# A minibinder for a MarR regulator, one variant at a time

Let's begin with the surface that the binder covers. It belongs to a MarR-family transcriptional regulator from Fructobacillus, and consists of one face of a helix and the loops beside it. The helix displays arginines, glutamines, a histidine and small nonpolar residues, while a neighboring loop offers a proline and a phenylalanine.

Here is the target: MSTNKLENQQVNLRQVNQDLMEMFTNVVWVEEYELKQSPFAALTVKELHTIYVISMYDEKTASQVAKAVHLSPSAMTTAIDRLVDKGYVERRRSKEDRRVVKLGLTHQGRVLYRAHRQFHYKVTKALMEDMSTEEALAMERAVHNLQTYLKALLNS

And here is the starting binder, 94 residues long: DKEKKKEYKELKKKADKTSKELEKSFKEFEKKFGGHPSKELLEGFIKEVDEKYNKMIKASDIEEKIEKLEEVIQEYEDLKFFVEQLIEFLEKKQ

This is the structural model for those sequences.
């Protein structure tokens, strides 16, 4: 009796792996669906993610953003031009050096950025629903481990 | 302390003013385009900012309140501008 209960609480790695693979795909599909149902329907999911990388909290050059999203400089320039034309991104001169051009978000870009961040916060809350404190701390560690691993692959 | 309380009062006044301006813009949107799918989305955005404002009211640390107010003001301003541009865009389609 008690041995079966302990075995039933053991981690099923195959199920976790399957759920992770499906979760990555499902998040993108939900993002696409939500965009199409909103005033932002003219944007692609890729453009949404580019706006998120540009951020409303940091000032990055186009080169810095290109590196973060793994695009060539010319592809990034084209993508930025489209986002400027759509009214989500603007180019700004650096206060430290006026020859340096940084990227910023317009009012519309900031509305979208905040909505995207809030969506992912709701996903995180759903992920951690009904967890004990111990379980939540273990989940935090696991997510950090995965992020560290993925960042190492991207920077290799 | 006295300077922080004065700053808080001025920021709160600005937040309340900007919130009322957003409400006025949203009422104009409802009047002109109340059947448009964006109505419910805009209500959701406004509700979320209002919830942040209410959390600011409940905070005990005045520096935290000031920081939250600055964020809330920017969010109300961004939403006000967004609603105004959406109205203009939809009017051109008529």
């Amino acid at each position: 009796m008690s041995t079966n209960k302990l075995e039933n609480q053991q981690v099923n790695l195959r199920q976790v792996n399957q759920d992770l693979m499906e979760m990555f795909t499902n998040v993108v599909w939900v993002e696409e669906y939500e965009l199409k149902q909103s005033p932002f329907a003219a944007l692609t999911v890729k453009e949404l993610h580019t706006i998120y990388v540009i951020s409303m909290y940091d000032e990055k050059t186009a080169s810095q953003v290109a590196k973060a999203v793994h695009l060539s400089p010319s592809a990034m320039t084209t993508a930025i031009d489209r986002l400027v034309d759509k009214g989500y991104v603007e180019r700004r001169r650096s206060k430290e050096d006026r020859r340096v051009v940084k990227l910023g978000l317009t009012h519309q870009g900031r509305v979208l950025y905040r909505a995207h961040r809030q969506f992912h916060y709701k996903v995180t809350k759903a992920l951690m629903e009904d967890m004990s404190t111990e379980e939540a701390l273990a989940m935090e560690r696991a997510v950090h481990n995965l992020q560290t691993y993925l960042k190492a692959l991207l920077n290799s | 302390d006295k300077e922080k309380k004065k700053e808080y009062k001025e920021l709160k006044k600005k937040a309340d003013k900007t919130s009322k301006e957003l409400e006025k813009s949203f009422k104009e949107f409802e009047k002109k385009f109340g059947g448009h799918p964006s109505k419910e989305l805009l209500e959701g955005f406004i509700k979320e900012v209002d919830e942040k404002y209410n959390k600011m009211i409940k905070a005990s640390d005045i520096e935290e309140k000031i920081e939250k107010l600055e964020e809330v003001i920017q969010e109300y301003e961004d939403l006000k501008f967004f609603v105004e541009q959406l109205i203009e865009f939809l009017e051109k389609k008529q």

All the structures and binding outcomes we discuss are computed, and none has been measured. The binder meets the target through its second and third helices. We build each variant on the best design so far, the baseline, and compare the two.

## F45E

With F45E in place, predicted binding is far weaker than for the baseline. The binder's F45, in helix 2, rests on the target's V111 and A115. With glutamate there, no reliable pose emerges, probably because a charge is poorly accommodated on this nonpolar patch.

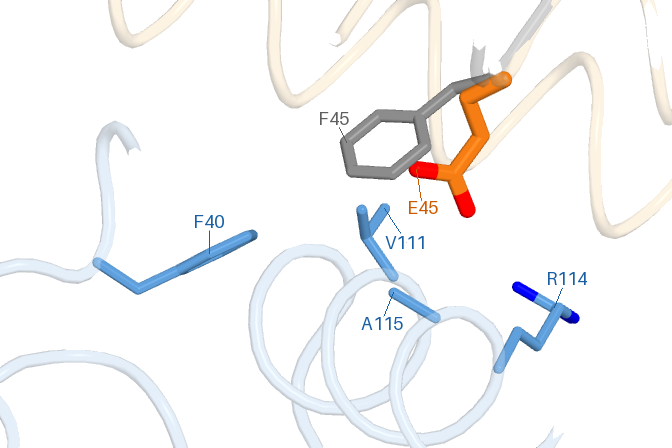
F45E overlaid on the earlier pose near target F40, V111, R114 and A115, with the old side chain gray, the new one orange and the target's residues blue. Here and below, any dashes link polar atoms that lie close in one sampled model; some don't hold up in repeat predictions, and the text doesn't count them.

## E48D/F82M/Q85M

Once E48D/F82M/Q85M is made, the modelled interaction stays about the same, though the binder shifts. Its D48 only grazes the target's Q118. In helix 3, M82 keeps the target's V111 but gives up P39 and F40, which M85 takes over. Gains and losses may cancel, and we keep the baseline.

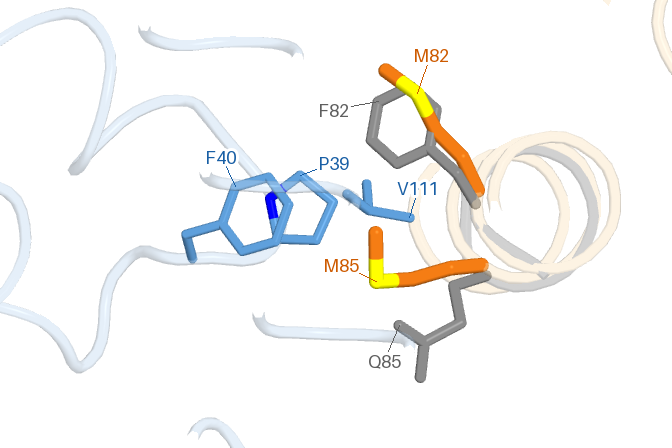
F82M and Q85M near target P39, F40 and V111, with the old binder overlaid on the new pose.

## S38R

S38R, in the binder's helix 2, disfavors predicted binding. The serine just brushes the target's P39, and with arginine the binder finds no dependable placement. A long, charged side chain may be hard to fit beside this loop.

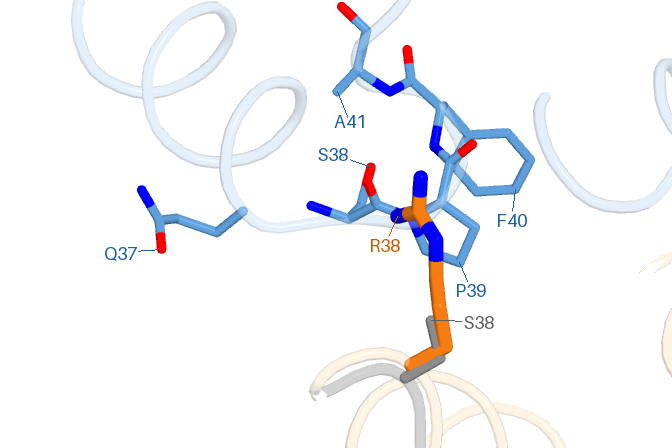
S38R overlaid on the earlier pose, beside target Q37 through A41.

## E48D

With E48D alone, computed binding is stronger than for the baseline. The binder's E48 lies against the target's Q118, whereas the shorter aspartate keeps the charge and hardly reaches it. Losing a contact does not explain the gain, but we carry D48 forward.

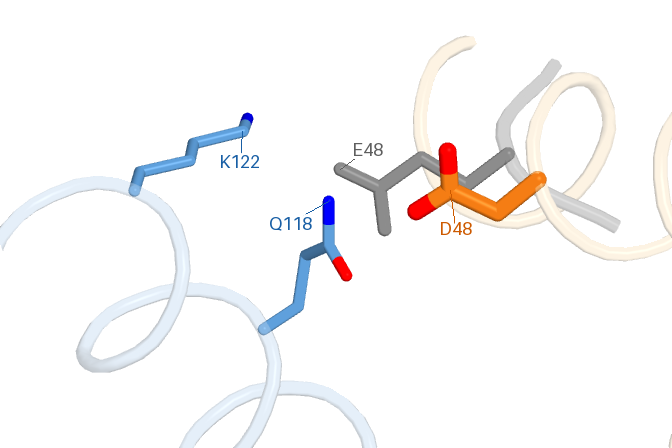
E48D near target Q118 and K122.

## F81D/F82R

Once F81D/F82R is made, the predicted interaction is severely undermined. The binder's F81 normally leans on the target's H107, and its F82 on P39, F40 and V111. Replacing both rings with charges leaves no credible pose, plausibly because nonpolar packing is lost, though we cannot divide the blame.

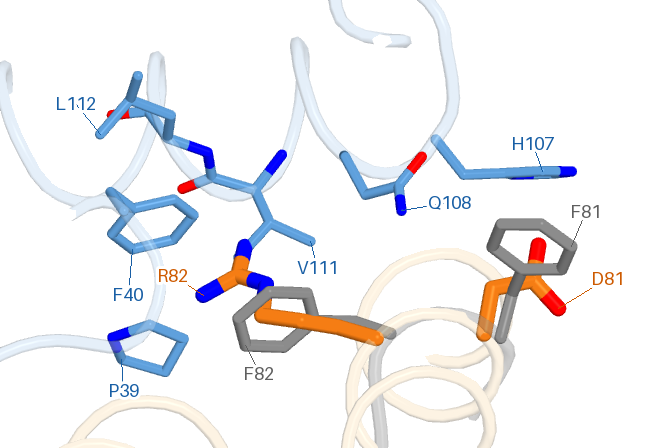
F81D and F82R overlaid on the earlier pose, near target P39, F40, H107, Q108, V111 and L112.

## T18A/Q85M/F89L

T18A/Q85M/F89L favors binding in the model. Binder positions 18, in helix 1, and 89, in helix 3, have no lasting target contact before or after. M85 settles against the target's Q108, which glutamine only skimmed. That packing may help, but no mutation is isolated here, and all three join the baseline.

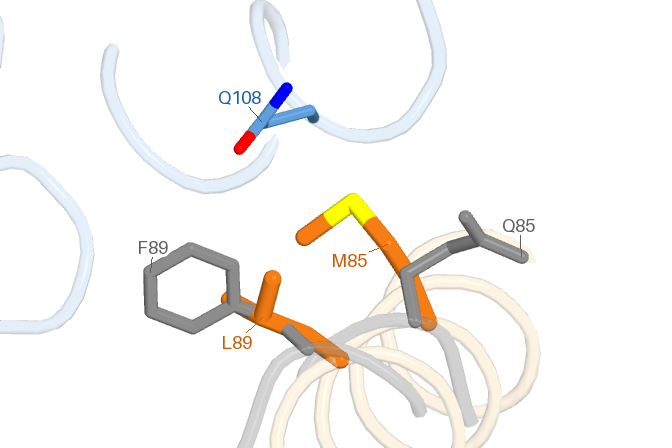
Q85M and F89L near target Q108.

## F81M

With F81M in place, predicted binding is weaker than for the baseline. The binder's methionine still meets the target's H107, so simply touching it seems insufficient. A flat, rigid ring probably suits the histidine better than a flexible chain does.

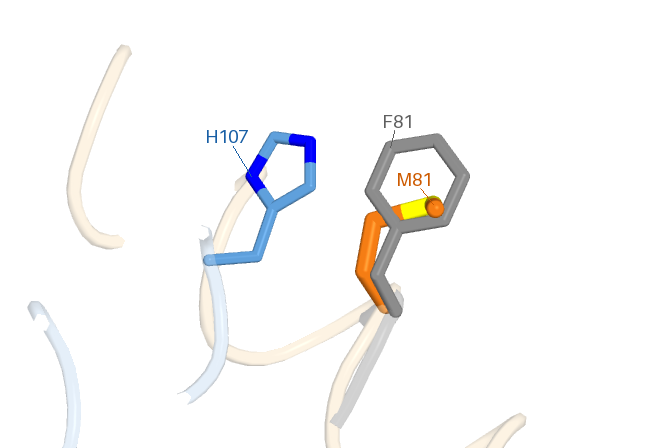
F81M beside target H107.

## Q74L/E75A

Once Q74L/E75A is made, the computed interaction is badly undermined, with no trustworthy pose. In the baseline's helix 3, Q74 lies on the target's R110 and hydrogen-bonds to R114, while E75 forms a salt bridge with R114. Neither replacement can supply those polar interactions, a likely reason for the loss.

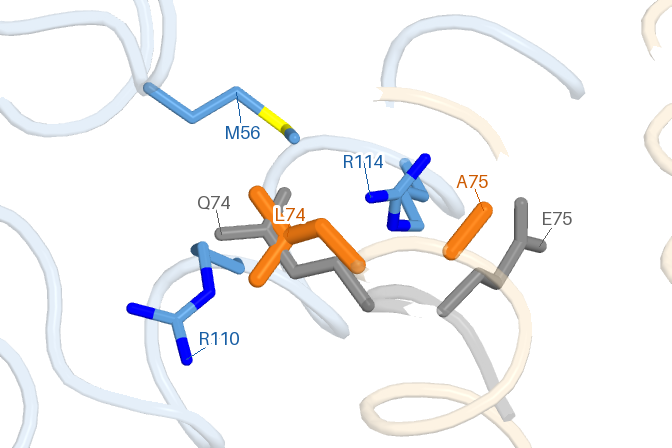
Q74L and E75A near target M56, R110 and R114.

## K68N/E75A/L79S

K68N/E75A/L79S, all in the binder's helix 3, strongly disfavors predicted binding. Position 68 has no steady target contact either way, but A75 loses the salt bridge to the target's R114, and S79 loses leucine's packing on V111. The binder slides toward the target's Q118 and K122, and its F45 leaves V111 too. The new contacts apparently cannot compensate.

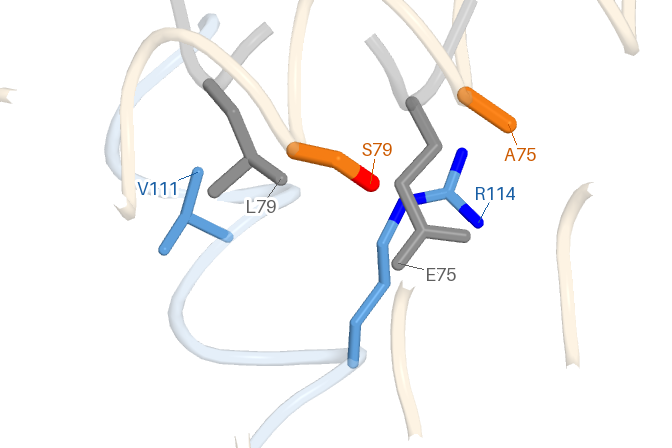
E75A and L79S near target V111 and R114.

## F45M/K52A

With F45M/K52A in place, modelled binding is weaker than for the baseline. The binder's M45 keeps the target's V111 but lets go of A115. K52A, also in helix 2, removes a positive charge near the target's R114, which ought to ease repulsion. So I suspect the missing ring, although the pair does not prove it.

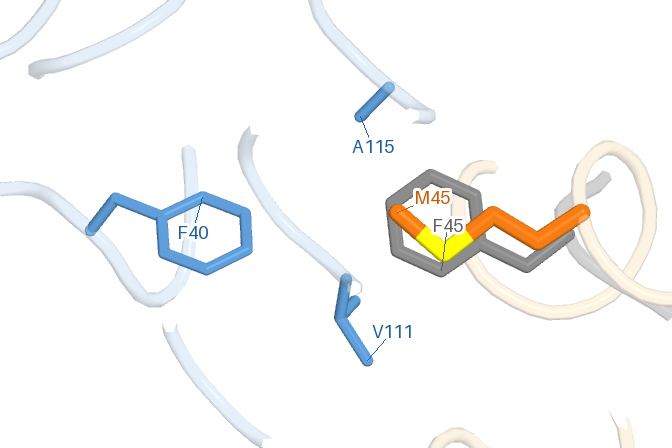
F45M near target F40, V111 and A115.

## M85W/L86W

Once M85W/L86W is made, the predicted interaction is strengthened. The partners are unchanged: binder position 85 sits on the target's Q108, and 86 on P39. Tryptophan's broad rings may cover them more fully, and the binder's K52 also no longer sits close to the target's R114. Both tryptophans enter the baseline.

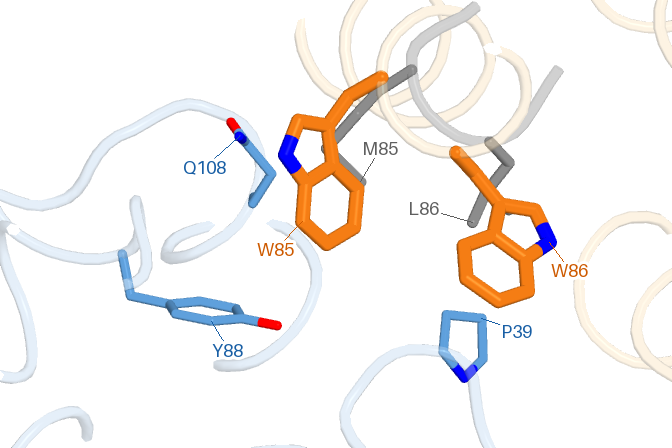
M85W and L86W near target P39, Y88 and Q108.

## F82M

F82M, in the binding face, strongly disfavors computed binding. Methionine retains the target's F40, Q108 and V111 but loses P39, and the binder's E75 loses its salt bridge to R114. Why was this mutation tolerated in E48D/F82M/Q85M? Perhaps because M85 covered P39 and F40 in that shifted pose.

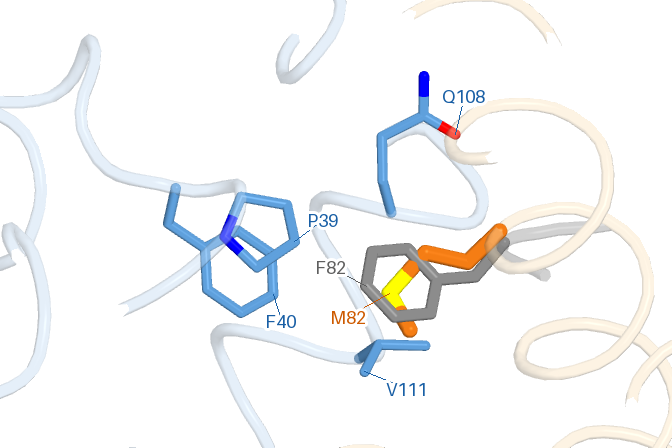
F82M among target P39, F40, Q108 and V111.

## W85T

With W85T in place, predicted binding is far weaker than for the baseline. Threonine scarcely reaches the target's Q108, and the binder's L41 comes off P39. Along with the earlier glutamine and methionine, this suggests that position 85 benefits from a large, mostly nonpolar side chain.

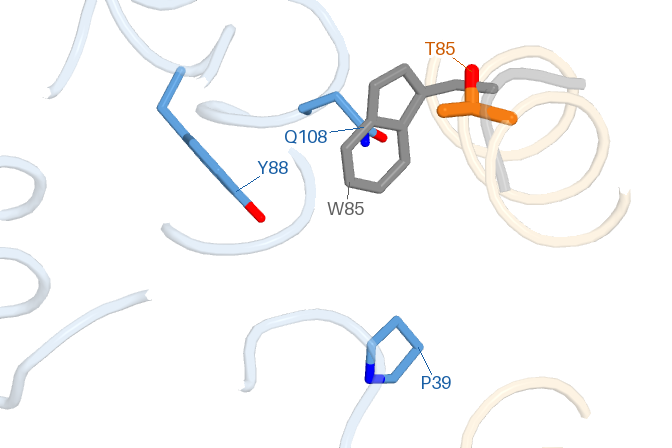
W85T near target P39, Y88 and Q108.

## F81M/F82M

Once F81M/F82M is made, the modelled interaction is greatly undermined. The binder's M81 stays on the target's H107, while M82 again misses P39. Each mutation is also unfavorable alone, so being nonpolar seems not to be enough here.

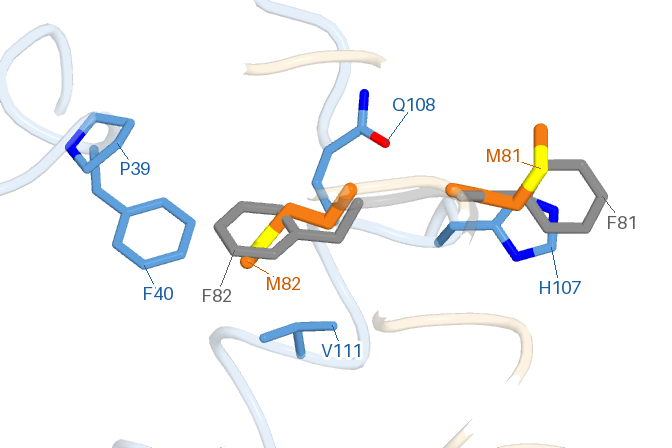
F81M and F82M near target P39, F40, H107, Q108 and V111.

## I73V

I73V, in the binder's helix 3, has a roughly neutral influence on predicted binding. Neither residue makes steady contact with the target, so trimming a methyl group plausibly goes unnoticed. The baseline keeps isoleucine.

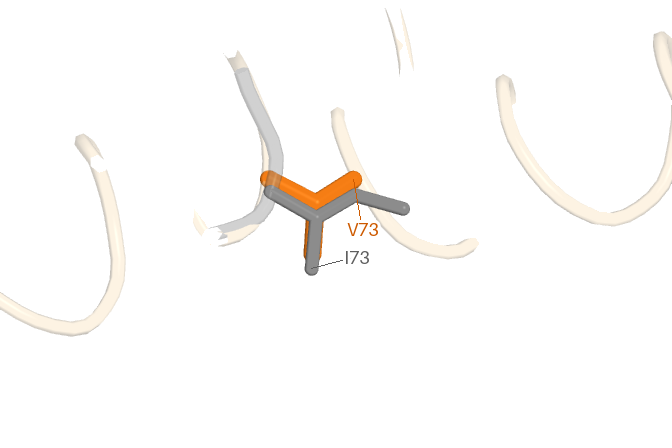
I73V, with no target residue close enough to draw.

## F45M/E51D/F81M

With F45M/E51D/F81M in place, computed binding is far weaker than for the baseline. The binder's M45 holds the target's V111 but trades A115 for F40, and M81 remains on H107. Position 51, in helix 2, stays out of steady contact. We know F81M is unfavorable alone, and removing the ring at 45 may add to the cost.

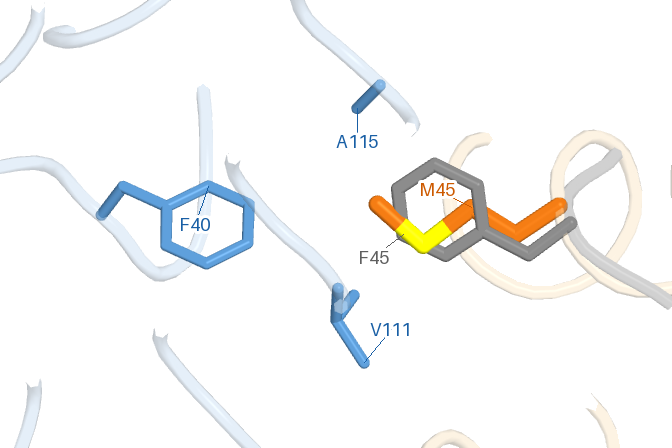
F45M beside target F40, V111 and A115.

## S25A/E75A

Once S25A/E75A is made, the predicted interaction is undermined. Binder position 25, in helix 1, has no lasting target contact. A75 still touches the target's R114 but cannot pair with its charge, so the missing salt bridge is the likelier cause.

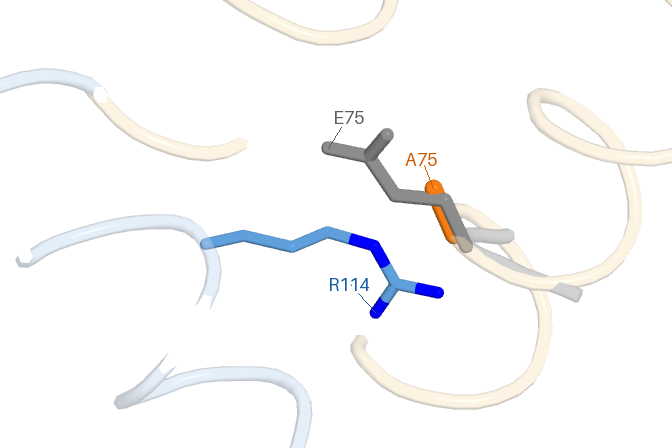
E75A beside target R114.

## K52A/E75A

K52A/E75A strongly disfavors binding in the model. Binder position 52 now has no steady target contact with either residue, while A75 loses the salt bridge and nearly all contact with the target's R114. The pose shifts: the binder's D48 pairs with R114 instead, but its L41 and F82 leave the target's P39, and its L79 leaves V111. E75 may therefore help hold the nonpolar contacts in register.

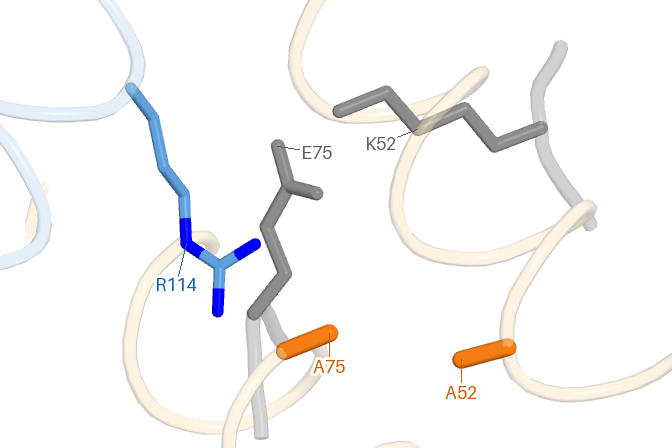
K52A and E75A near target R114.

## What this target wants

The best design is the baseline reached with M85W/L86W. Relative to the start it carries T18A/E48D/Q85W/L86W/F89L, and it is predicted to bind far better, with a confidently modelled interface.

Its sequence is: DKEKKKEYKELKKKADKASKELEKSFKEFEKKFGGHPSKELLEGFIKDVDEKYNKMIKASDIEEKIEKLEEVIQEYEDLKFFVEWWIELLEKKQ

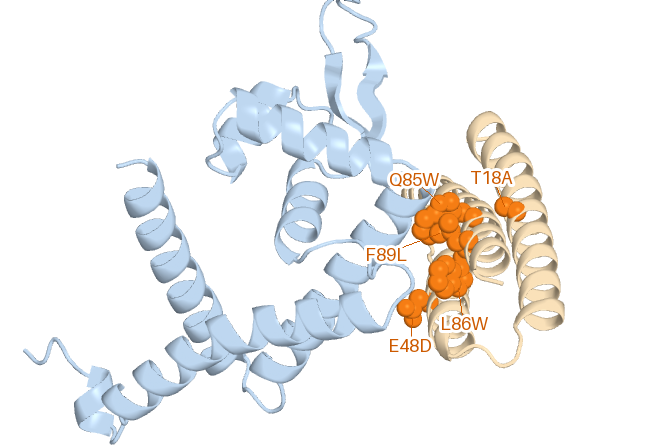
The whole final complex, with the target pale blue, the binder pale orange and the side chains that differ from the start as orange spheres.

The predictions favor an aromatic core on the binder: F45 over the target's V111 and A115, F81 against H107, and F82 across P39, F40, Q108 and V111. Large rings extend that core, with the binder's W85 on the target's Q108 and W86 on P39, although W86 is never tested alone. The binder's L41 and L79 add nonpolar packing on P39 and V111, respectively.

Beside the core, the predictions favor acids facing the target's arginines. The binder's E75 pairs with R114, and every variant lacking it fares worse, though always with other mutations present. Its D78, never mutated here, pairs with R110 and R114 and hydrogen-bonds to H107. At binder position 48, aspartate is preferred to glutamate, for reasons the contacts leave open.

What should we avoid in the binder? The predictions argue against charges or methionines in place of the core phenylalanines, a small residue at 85, arginine at 38, and removing the acid at 75.